Student: The target is a bacterial PAS/PAC sensor protein: MMVNDQVMGSLIEQNPDAMIFADTDGKILVWNEAAQRVFGFTKDEAIGESLDIIIPEKLRGPHWRGYDEAIKNRGTKYLGKSMPTKAIHSEGSTIYVELGFSIVLDDKNEVMGVLSSARDITKRFKEERAKREKSK

The starting binder is: QSFIDQYRENLEEFKKDPAAVLQGGGALLYDEEDIKKSPEEDRKELRKMLKELKEVEKEAEREYERERERERERR

Co-folded model of the target and the binder:
């Protein structure tokens, strides 16, 4: 089978990690199955909305300034690195995710937006934080 | 690698280049609520790191605002 748009779409949709693509204004254009499991919003609830819906209020300012800088630079120093951080679930609760980012360019080398991956680390983070004995 | 160790390493990277804190999505893994839920033995260090991160964020914000001012003046 040749790789076509359907195959490429399935690779994103069925990726085990959350895959979120937002345009240069931070509007969500792609929201895969794993994003719904991790963050709770359905595609209908997320697509067309701002990334603000999953960003804790106190992090929004720094997040948008960093978003602007990454687009201006056509990249980030953290490409390929995972960054644990806080996020907001659709039910309003705090979750913890390990984020990856990349800046996506079109065939004219202009920024299309930002691809994010997220892995839910809430259980692991809470368990480590609540440990009852010294760790090595 | 523990999450505290990773947080400490990230903070040290941000001190070297404060603008990077903005590119790291705010990089706030431990706020005061998280510190209160952490083992007591970790709280002093976590509070110190939170204070240092806020200082780095202030420097990054000043640099961001200076760049925006320069861009506006070039127009």
């Amino acid at each position: 089978m040749m790789v076509n748009d359907q195959v490429m779409g399935s690779l994103i949709e069925q990726n085990p990690d959350a895959m979120i693509f937002a345009d240069t204004d931070g509007k969500i254009l792609v929201w895969n199955e794993a994003a719904q499991r991790v963050f709770g919003f359905t595609k209908d609830e997320a697509i067309g909305e701002s990334l603000d819906i999953i960003i804790p209020e106190k992090l929004r300012g720094p997040h948008w300034r960093g978003y602007d800088e990454a687009i201006k630079n056509r990249g980030t120093k953290y490409l390929g690195k995972s960054m644990p951080t806080k996020a907001i679930h659709s039910e309003g609760s705090t979750i913890y995710v390990e984020l990856g980012f990349s800046i996506v360019l079109d065939d004219k080398n202009e920024v299309m937006g930002v691809l994010s991956s997220a892995r839910d680390i809430t259980k692991r983070f809470k368990e480590e934080r609540a440990k009852r004995e010294k760790s090595k | 690698q523990s999450f505290i160790d990773q947080y400490r390493e990230n903070l040290e990277e941000f001190k070297k280049d404060p603008a990077a804190v903005l590119q790291g999505g705010g990089a706030l893994l431990y706020d005061e609520e998280d510190i209160k839920k952490s083992p007591e033995e970790d709280r002093k260090e976590l509070r110190k790191m939170l204070k240092e991160l806020k200082e780095v964020e202030k420097e990054a914000e000043r640099e961001y605002e200076r760049e925006r001012e320069r861009e506006r003046e070039r127009r």

All structures and binding changes here are computed predictions, not measurements.

What happens with D to A at position 34 and E to D at position 61? Binder D34 forms salt bridges with target K86 and R129 and hydrogen-bonds to Y96, while binder E61 pairs with target R65.

Tutor: This variant is predicted to bind far more weakly, with no reliable placement on the target. Alanine cannot make those polar bonds, a plausible cause, though the swaps come together. The starting binder remains the working design.

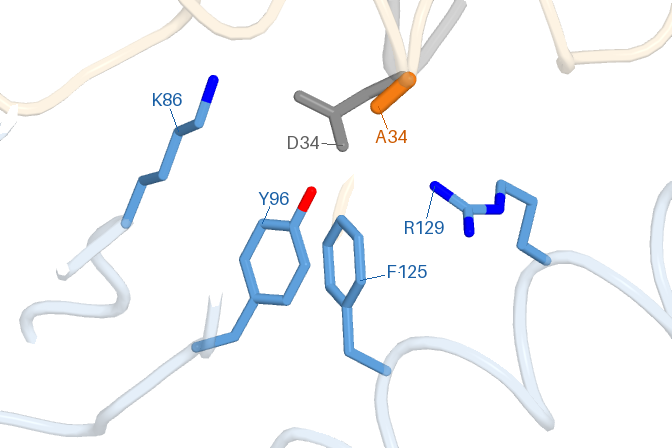
D to A at position 34 near target K86, Y96 and R129, with the old side chain gray, the new one orange and target residues blue. Dashes in these pictures mark polar contacts in a single prediction; only those that persist from model to model count as bonds in the text.

Student: How about Q to F at position 6 with A to V at position 20? The old residues rest against target P84 and Y78, respectively.

Tutor: Expect a weaker binder. Both contacts persist, and the valine also reaches target K77, so the contacts don't explain the drop.

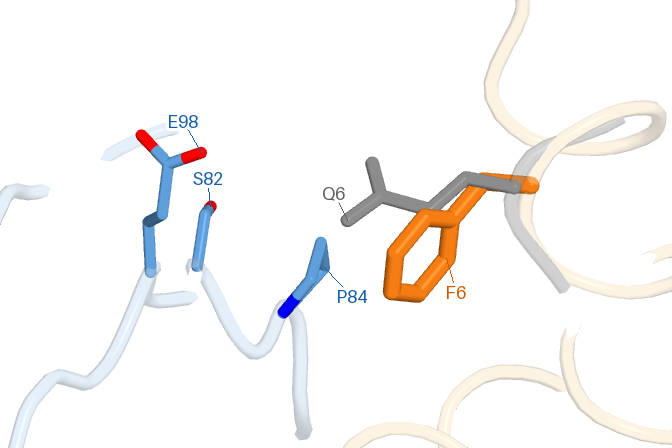
Q to F at position 6, beside target S82, P84 and E98.

Student: What if D goes to M at position 34, alone, replacing that partner of target K86, Y96 and R129?

Tutor: Much weaker binding is predicted. Methionine lies against target Y96, F125 and R129 but forms neither the salt bridges nor the hydrogen bond, and binder L29 and D31 lose contacts too. This positively charged patch apparently needs an acid.

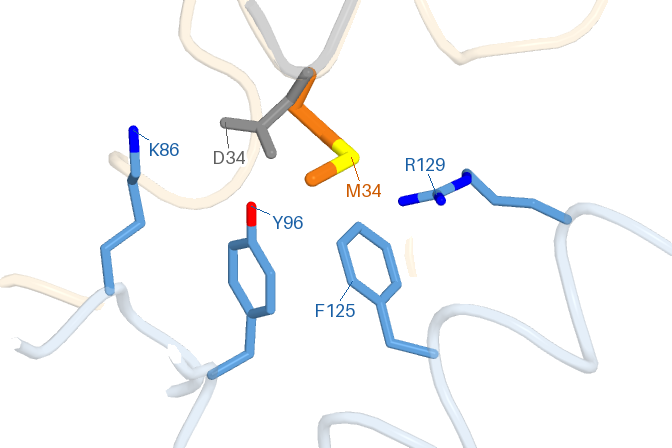
D to M at position 34, amid target K86, Y96, F125 and R129.

Student: Take L to Q at position 28 and E to H at position 67. The leucine meets target L59; the glutamate grazes target K72.

Tutor: Predicted binding is about the same, so the working design stays. Glutamine still meets L59, and histidine only brushes target E69. The L59 contact seems not to require a hydrophobic side chain.

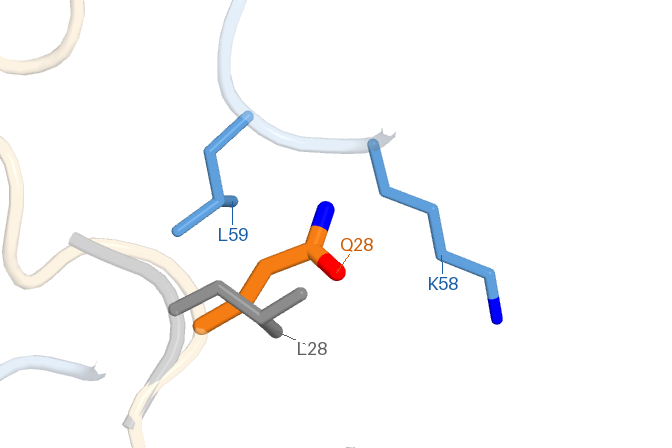
L to Q at position 28, near target K58 and L59.

Student: And Q to W at position 23 with K to D at position 37? They lie against target Y78 and R129, respectively.

Tutor: The pair is expected to make a weaker binder. Tryptophan reaches target T76, Y78 and F101, and aspartate pairs with R129, but binder F14 and L28 lose their contacts. Local gains may be costing fit elsewhere.

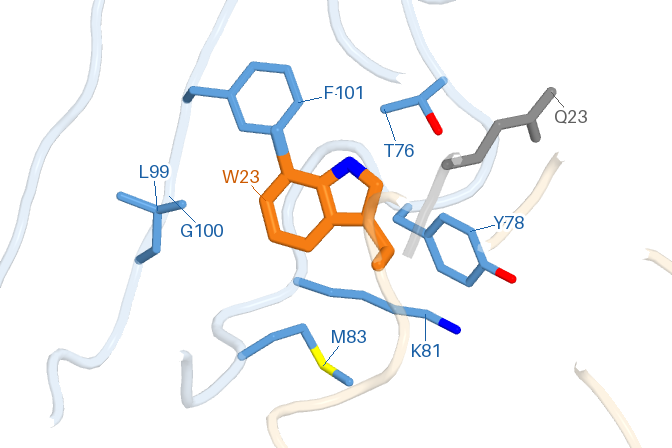
Q to W at position 23 near target T76, Y78 and F101, with the old binder overlaid on the new pose.

Student: What about S to R at position 2, where serine just skims target E128?

Tutor: The prediction hardly moves. Arginine leans on E128 without a salt bridge, which apparently adds little. We leave it out.

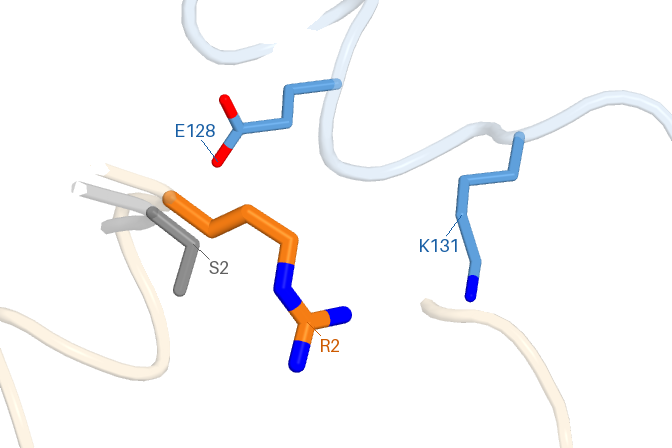
S to R at position 2, near target E128 and K131.

Student: Consider F to A at position 3 and F to L at position 14. Binder F3 nestles among target I121, R124, F125 and E128; binder F14 touches target Y78.

Tutor: This should be a far weaker binder, by the predictions. Alanine keeps only F125, and leucine scarcely reaches Y78. Emptying the space around position 3 is a likely cause, though neither swap is isolated.

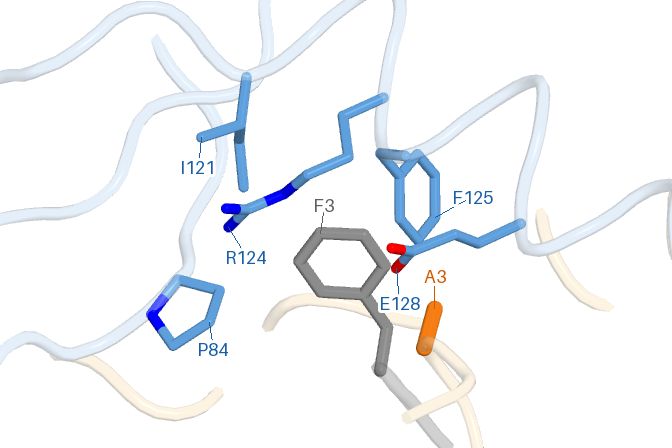
F to A at position 3, among target I121, R124, F125 and E128.

Student: What comes of D to F at position 31 and P to D at position 39? Binder D31 bridges target K58 and K86, while the proline grazes target R129.

Tutor: Predicted binding falls sharply, and no trustworthy pose emerges. Phenylalanine cannot balance the lysines' charge, and removing proline may loosen the loop; either could contribute.

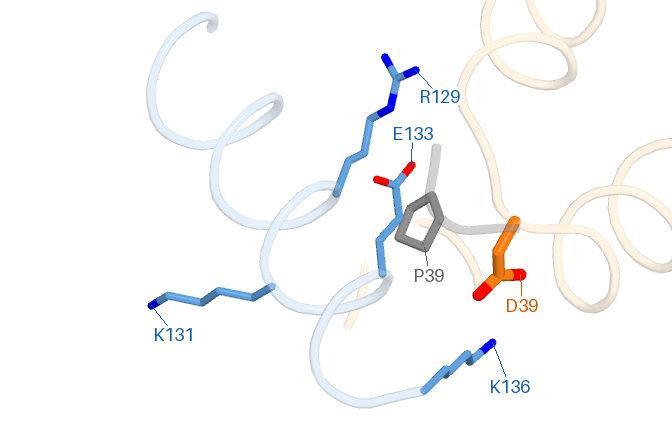
P to D at position 39, near target R129, E133 and K136.

Student: How do F to R at position 14 and L to K at position 28 fare? The old side chains contact target Y78 and L59, respectively.

Tutor: No real change is predicted, and neither is kept. Arginine hardly meets Y78, while the lysine retains L59 and makes a backbone hydrogen bond to target T85. Position 14 looks tolerant, pointing to position 3 in the earlier double phenylalanine swap.

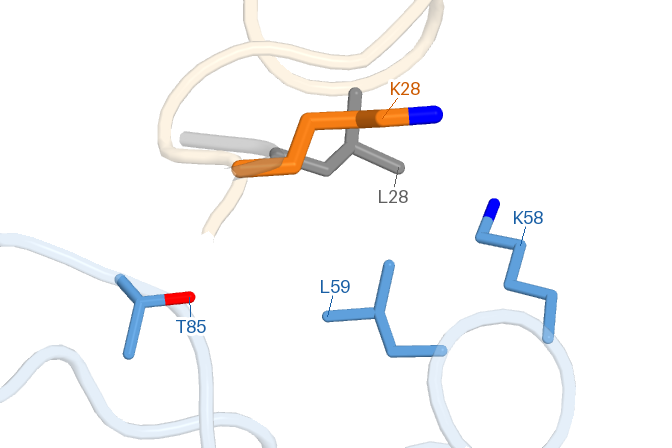
L to K at position 28, beside target K58, L59 and T85.

Student: And L to K at position 29? That leucine sits against target P84, T85 and F125.

Tutor: It is predicted to bind more weakly. Lysine leaves those partners and merely brushes target L59 and K86. A charged tip probably suits this largely nonpolar spot poorly.

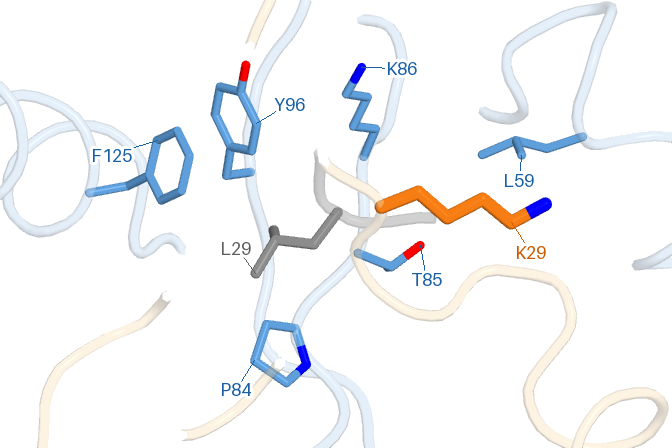
L to K at position 29, near target P84, T85, K86 and F125.

Student: Suppose F goes to I at position 3 and E to D at position 61. Binder F3 contacts target I121, R124, F125 and E128, and binder E61 pairs with target R65.

Tutor: Expected binding is essentially level, so the working design stands. Isoleucine trades I121 for target P84 and keeps the rest, suggesting that hydrophobic bulk suffices. Aspartate still pairs with R65, which implicates position 34 in the first variant.

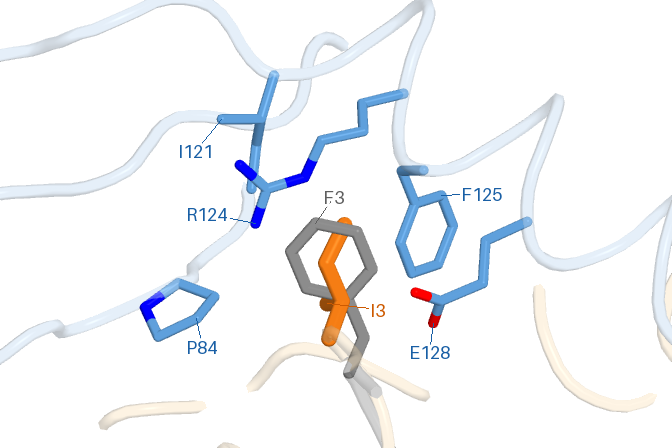
F to I at position 3, among target P84, I121, R124, F125 and E128.

Student: What does G to Y at position 24 do? The glycine makes only glancing contact with target Y78 and M83.

Tutor: This variant is predicted to bind more tightly and becomes the working design. Tyrosine fits against target Y78, M83 and F101 and hydrogen-bonds to the backbone of Y78 and K81. Filling that space while anchoring the hydroxyl likely outweighs the contacts lost by binder F14, L22 and Q23.

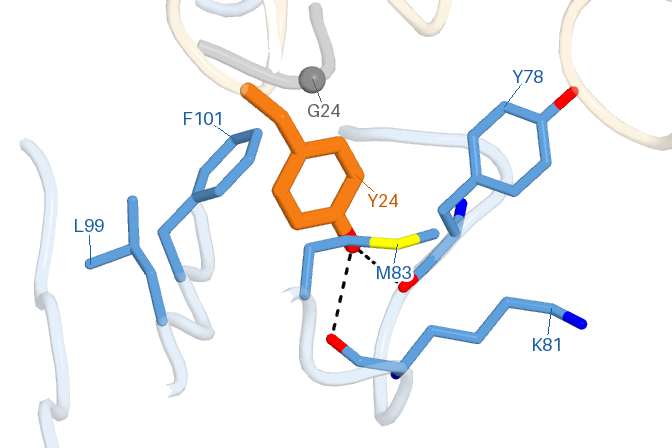
G to Y at position 24, among target Y78, K81, M83 and F101.

Student: How about Q to R at position 6 with D to E at position 34? The glutamine touches target P84; the aspartate bonds with target K86, Y96 and R129.

Tutor: A stronger binder is expected, and both swaps carry forward. Arginine keeps P84, adding a salt bridge to target E98 and a hydrogen bond to the backbone of target S82. The longer glutamate preserves the polar bonds and also rests along K86. Either or both may help.

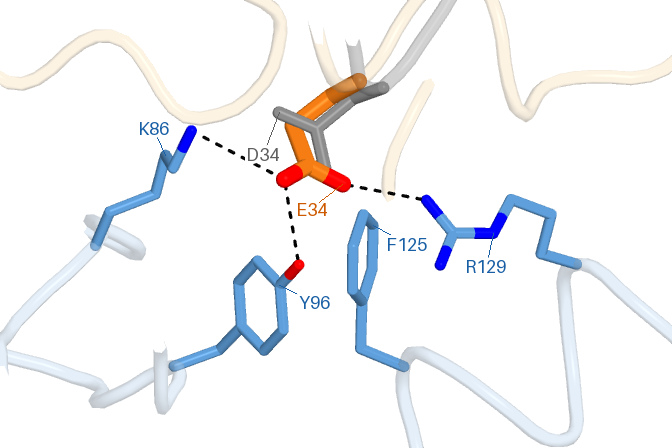
D to E at position 34, amid target K86, Y96, F125 and R129.

Student: Take E to F at position 13 and S to Y at position 38. The old residues only skim target K81 and R129, respectively.

Tutor: The predictions favor this pair for tighter binding, so both join the working design. Phenylalanine covers target Y78, K81 and M83, while tyrosine lies along target R129 and R132. Both rings plausibly bury more surface, though their shares are unknown.

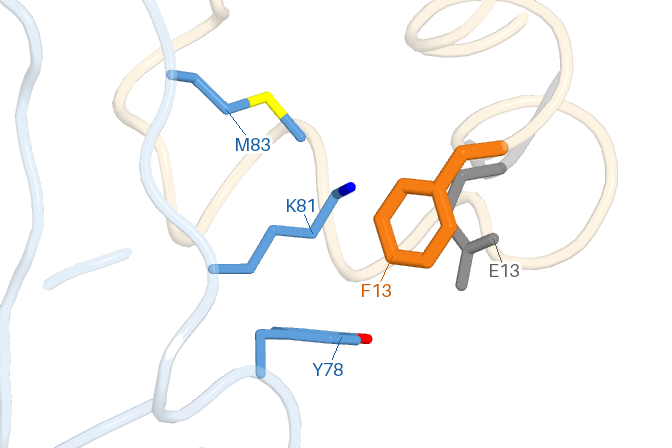
E to F at position 13, beside target Y78, K81 and M83.

Student: What about G to N at position 25? This loop glycine lightly touches target L59, P62 and H63.

Tutor: The result is expected to be a weaker binder. Asparagine presses against P62, and neighboring binder Y24 loses its hold on target K81. Glycine may let the loop seat that tyrosine.

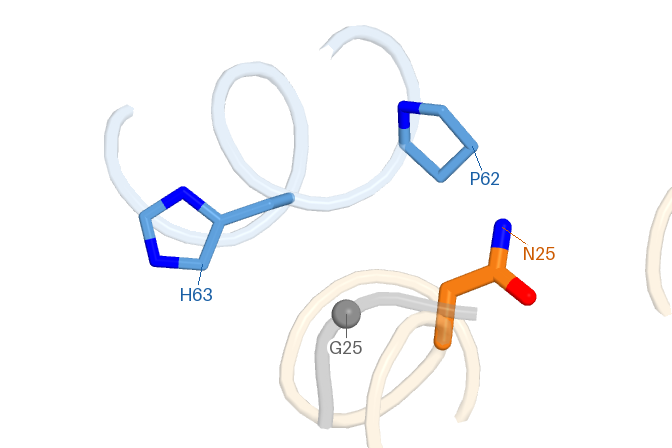
G to N at position 25, near target P62 and H63.

Student: And L to F at position 29 with E to H at position 71? The leucine now contacts target P84, T85, Y96 and F125; the glutamate grazes target K72.

Tutor: Weaker binding is predicted. Phenylalanine keeps the same partners, histidine finds no lasting one, and binder R68 loses its salt bridge to target D68. That loss could matter, but the cause is unresolved.

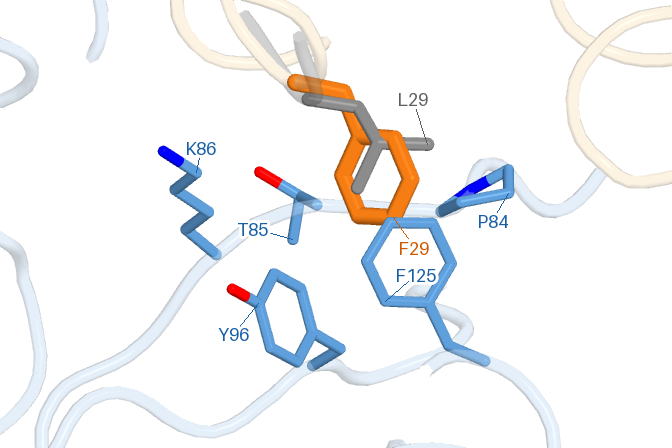
L to F at position 29, among target P84, T85, Y96 and F125.

Student: Consider F to T at position 13 and P to D at position 39. The ring covers target Y78, K81 and M83, and the proline now meets target R132, E133 and K136.

Tutor: This variant is predicted to bind more weakly. Threonine retains only Y78, and the aspartate is left with a backbone hydrogen bond to R132. Both sites lose packing, so either may be responsible.

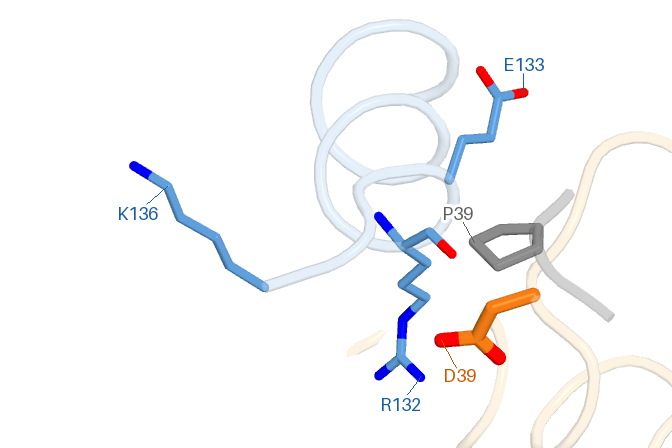
P to D at position 39, near target R132, E133 and K136.

Student: What about F to E at position 13 and E to D at position 34? Binder F13 covers target Y78, K81 and M83; binder E34 engages target K86, Y96, F125 and R129.

Tutor: A much weaker binder is expected. Glutamate 13 has no stable partner, aspartate 34 bonds only to K86 and Y96, and binder Y24 loses some contacts. Ring packing and the acid's reach may both matter.

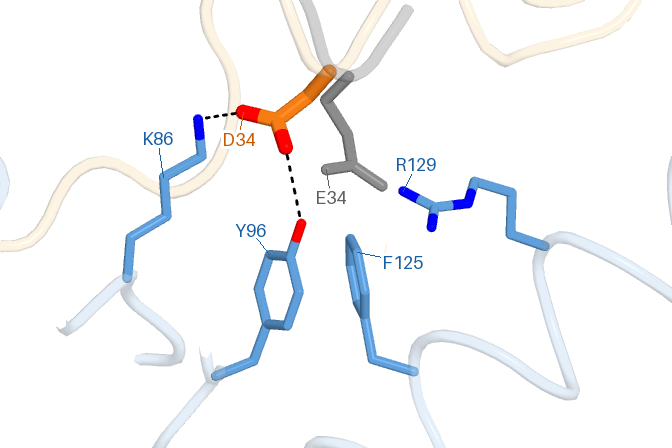
E to D at position 34, amid target K86, Y96, F125 and R129.

Student: Which design is best overall?

Tutor: The one carrying R6, F13, Y24, E34 and Y38, which is predicted to bind far more tightly than the start, with a confidently modelled interface: QSFIDRYRENLEFFKKDPAAVLQYGGALLYDEEEIKKYPEEDRKELRKMLKELKEVEKEAEREYERERERERERR

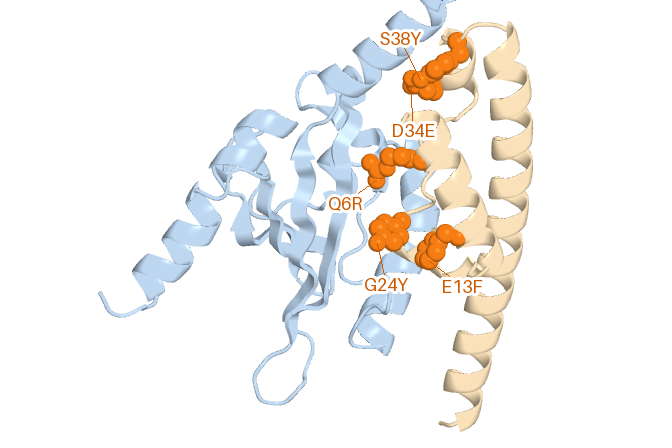
The final complex, with the target pale blue, the binder pale orange and side chains that differ from the start as orange spheres.

Student: So what does this target want?

Tutor: The predictions favor tyrosine at binder position 24, against target Y78, M83 and F101, and an acid at 34, probably glutamate, between target K86 and R129. They favor hydrophobic bulk at 3 and leucine at 29, both beside target P84 and F125, and glycine at 25.

Support from paired swaps is less certain for rings at 13 and 38, arginine at 6 facing target E98, aspartate at 31 facing target K58 and K86, and proline at 39. Positions 2, 14 and 28 look tolerant.

The predictions argue against removing the charge at 34, putting lysine at 29, shrinking 3 to alanine or crowding 25. Extra contacts may not pay when they disturb existing ones.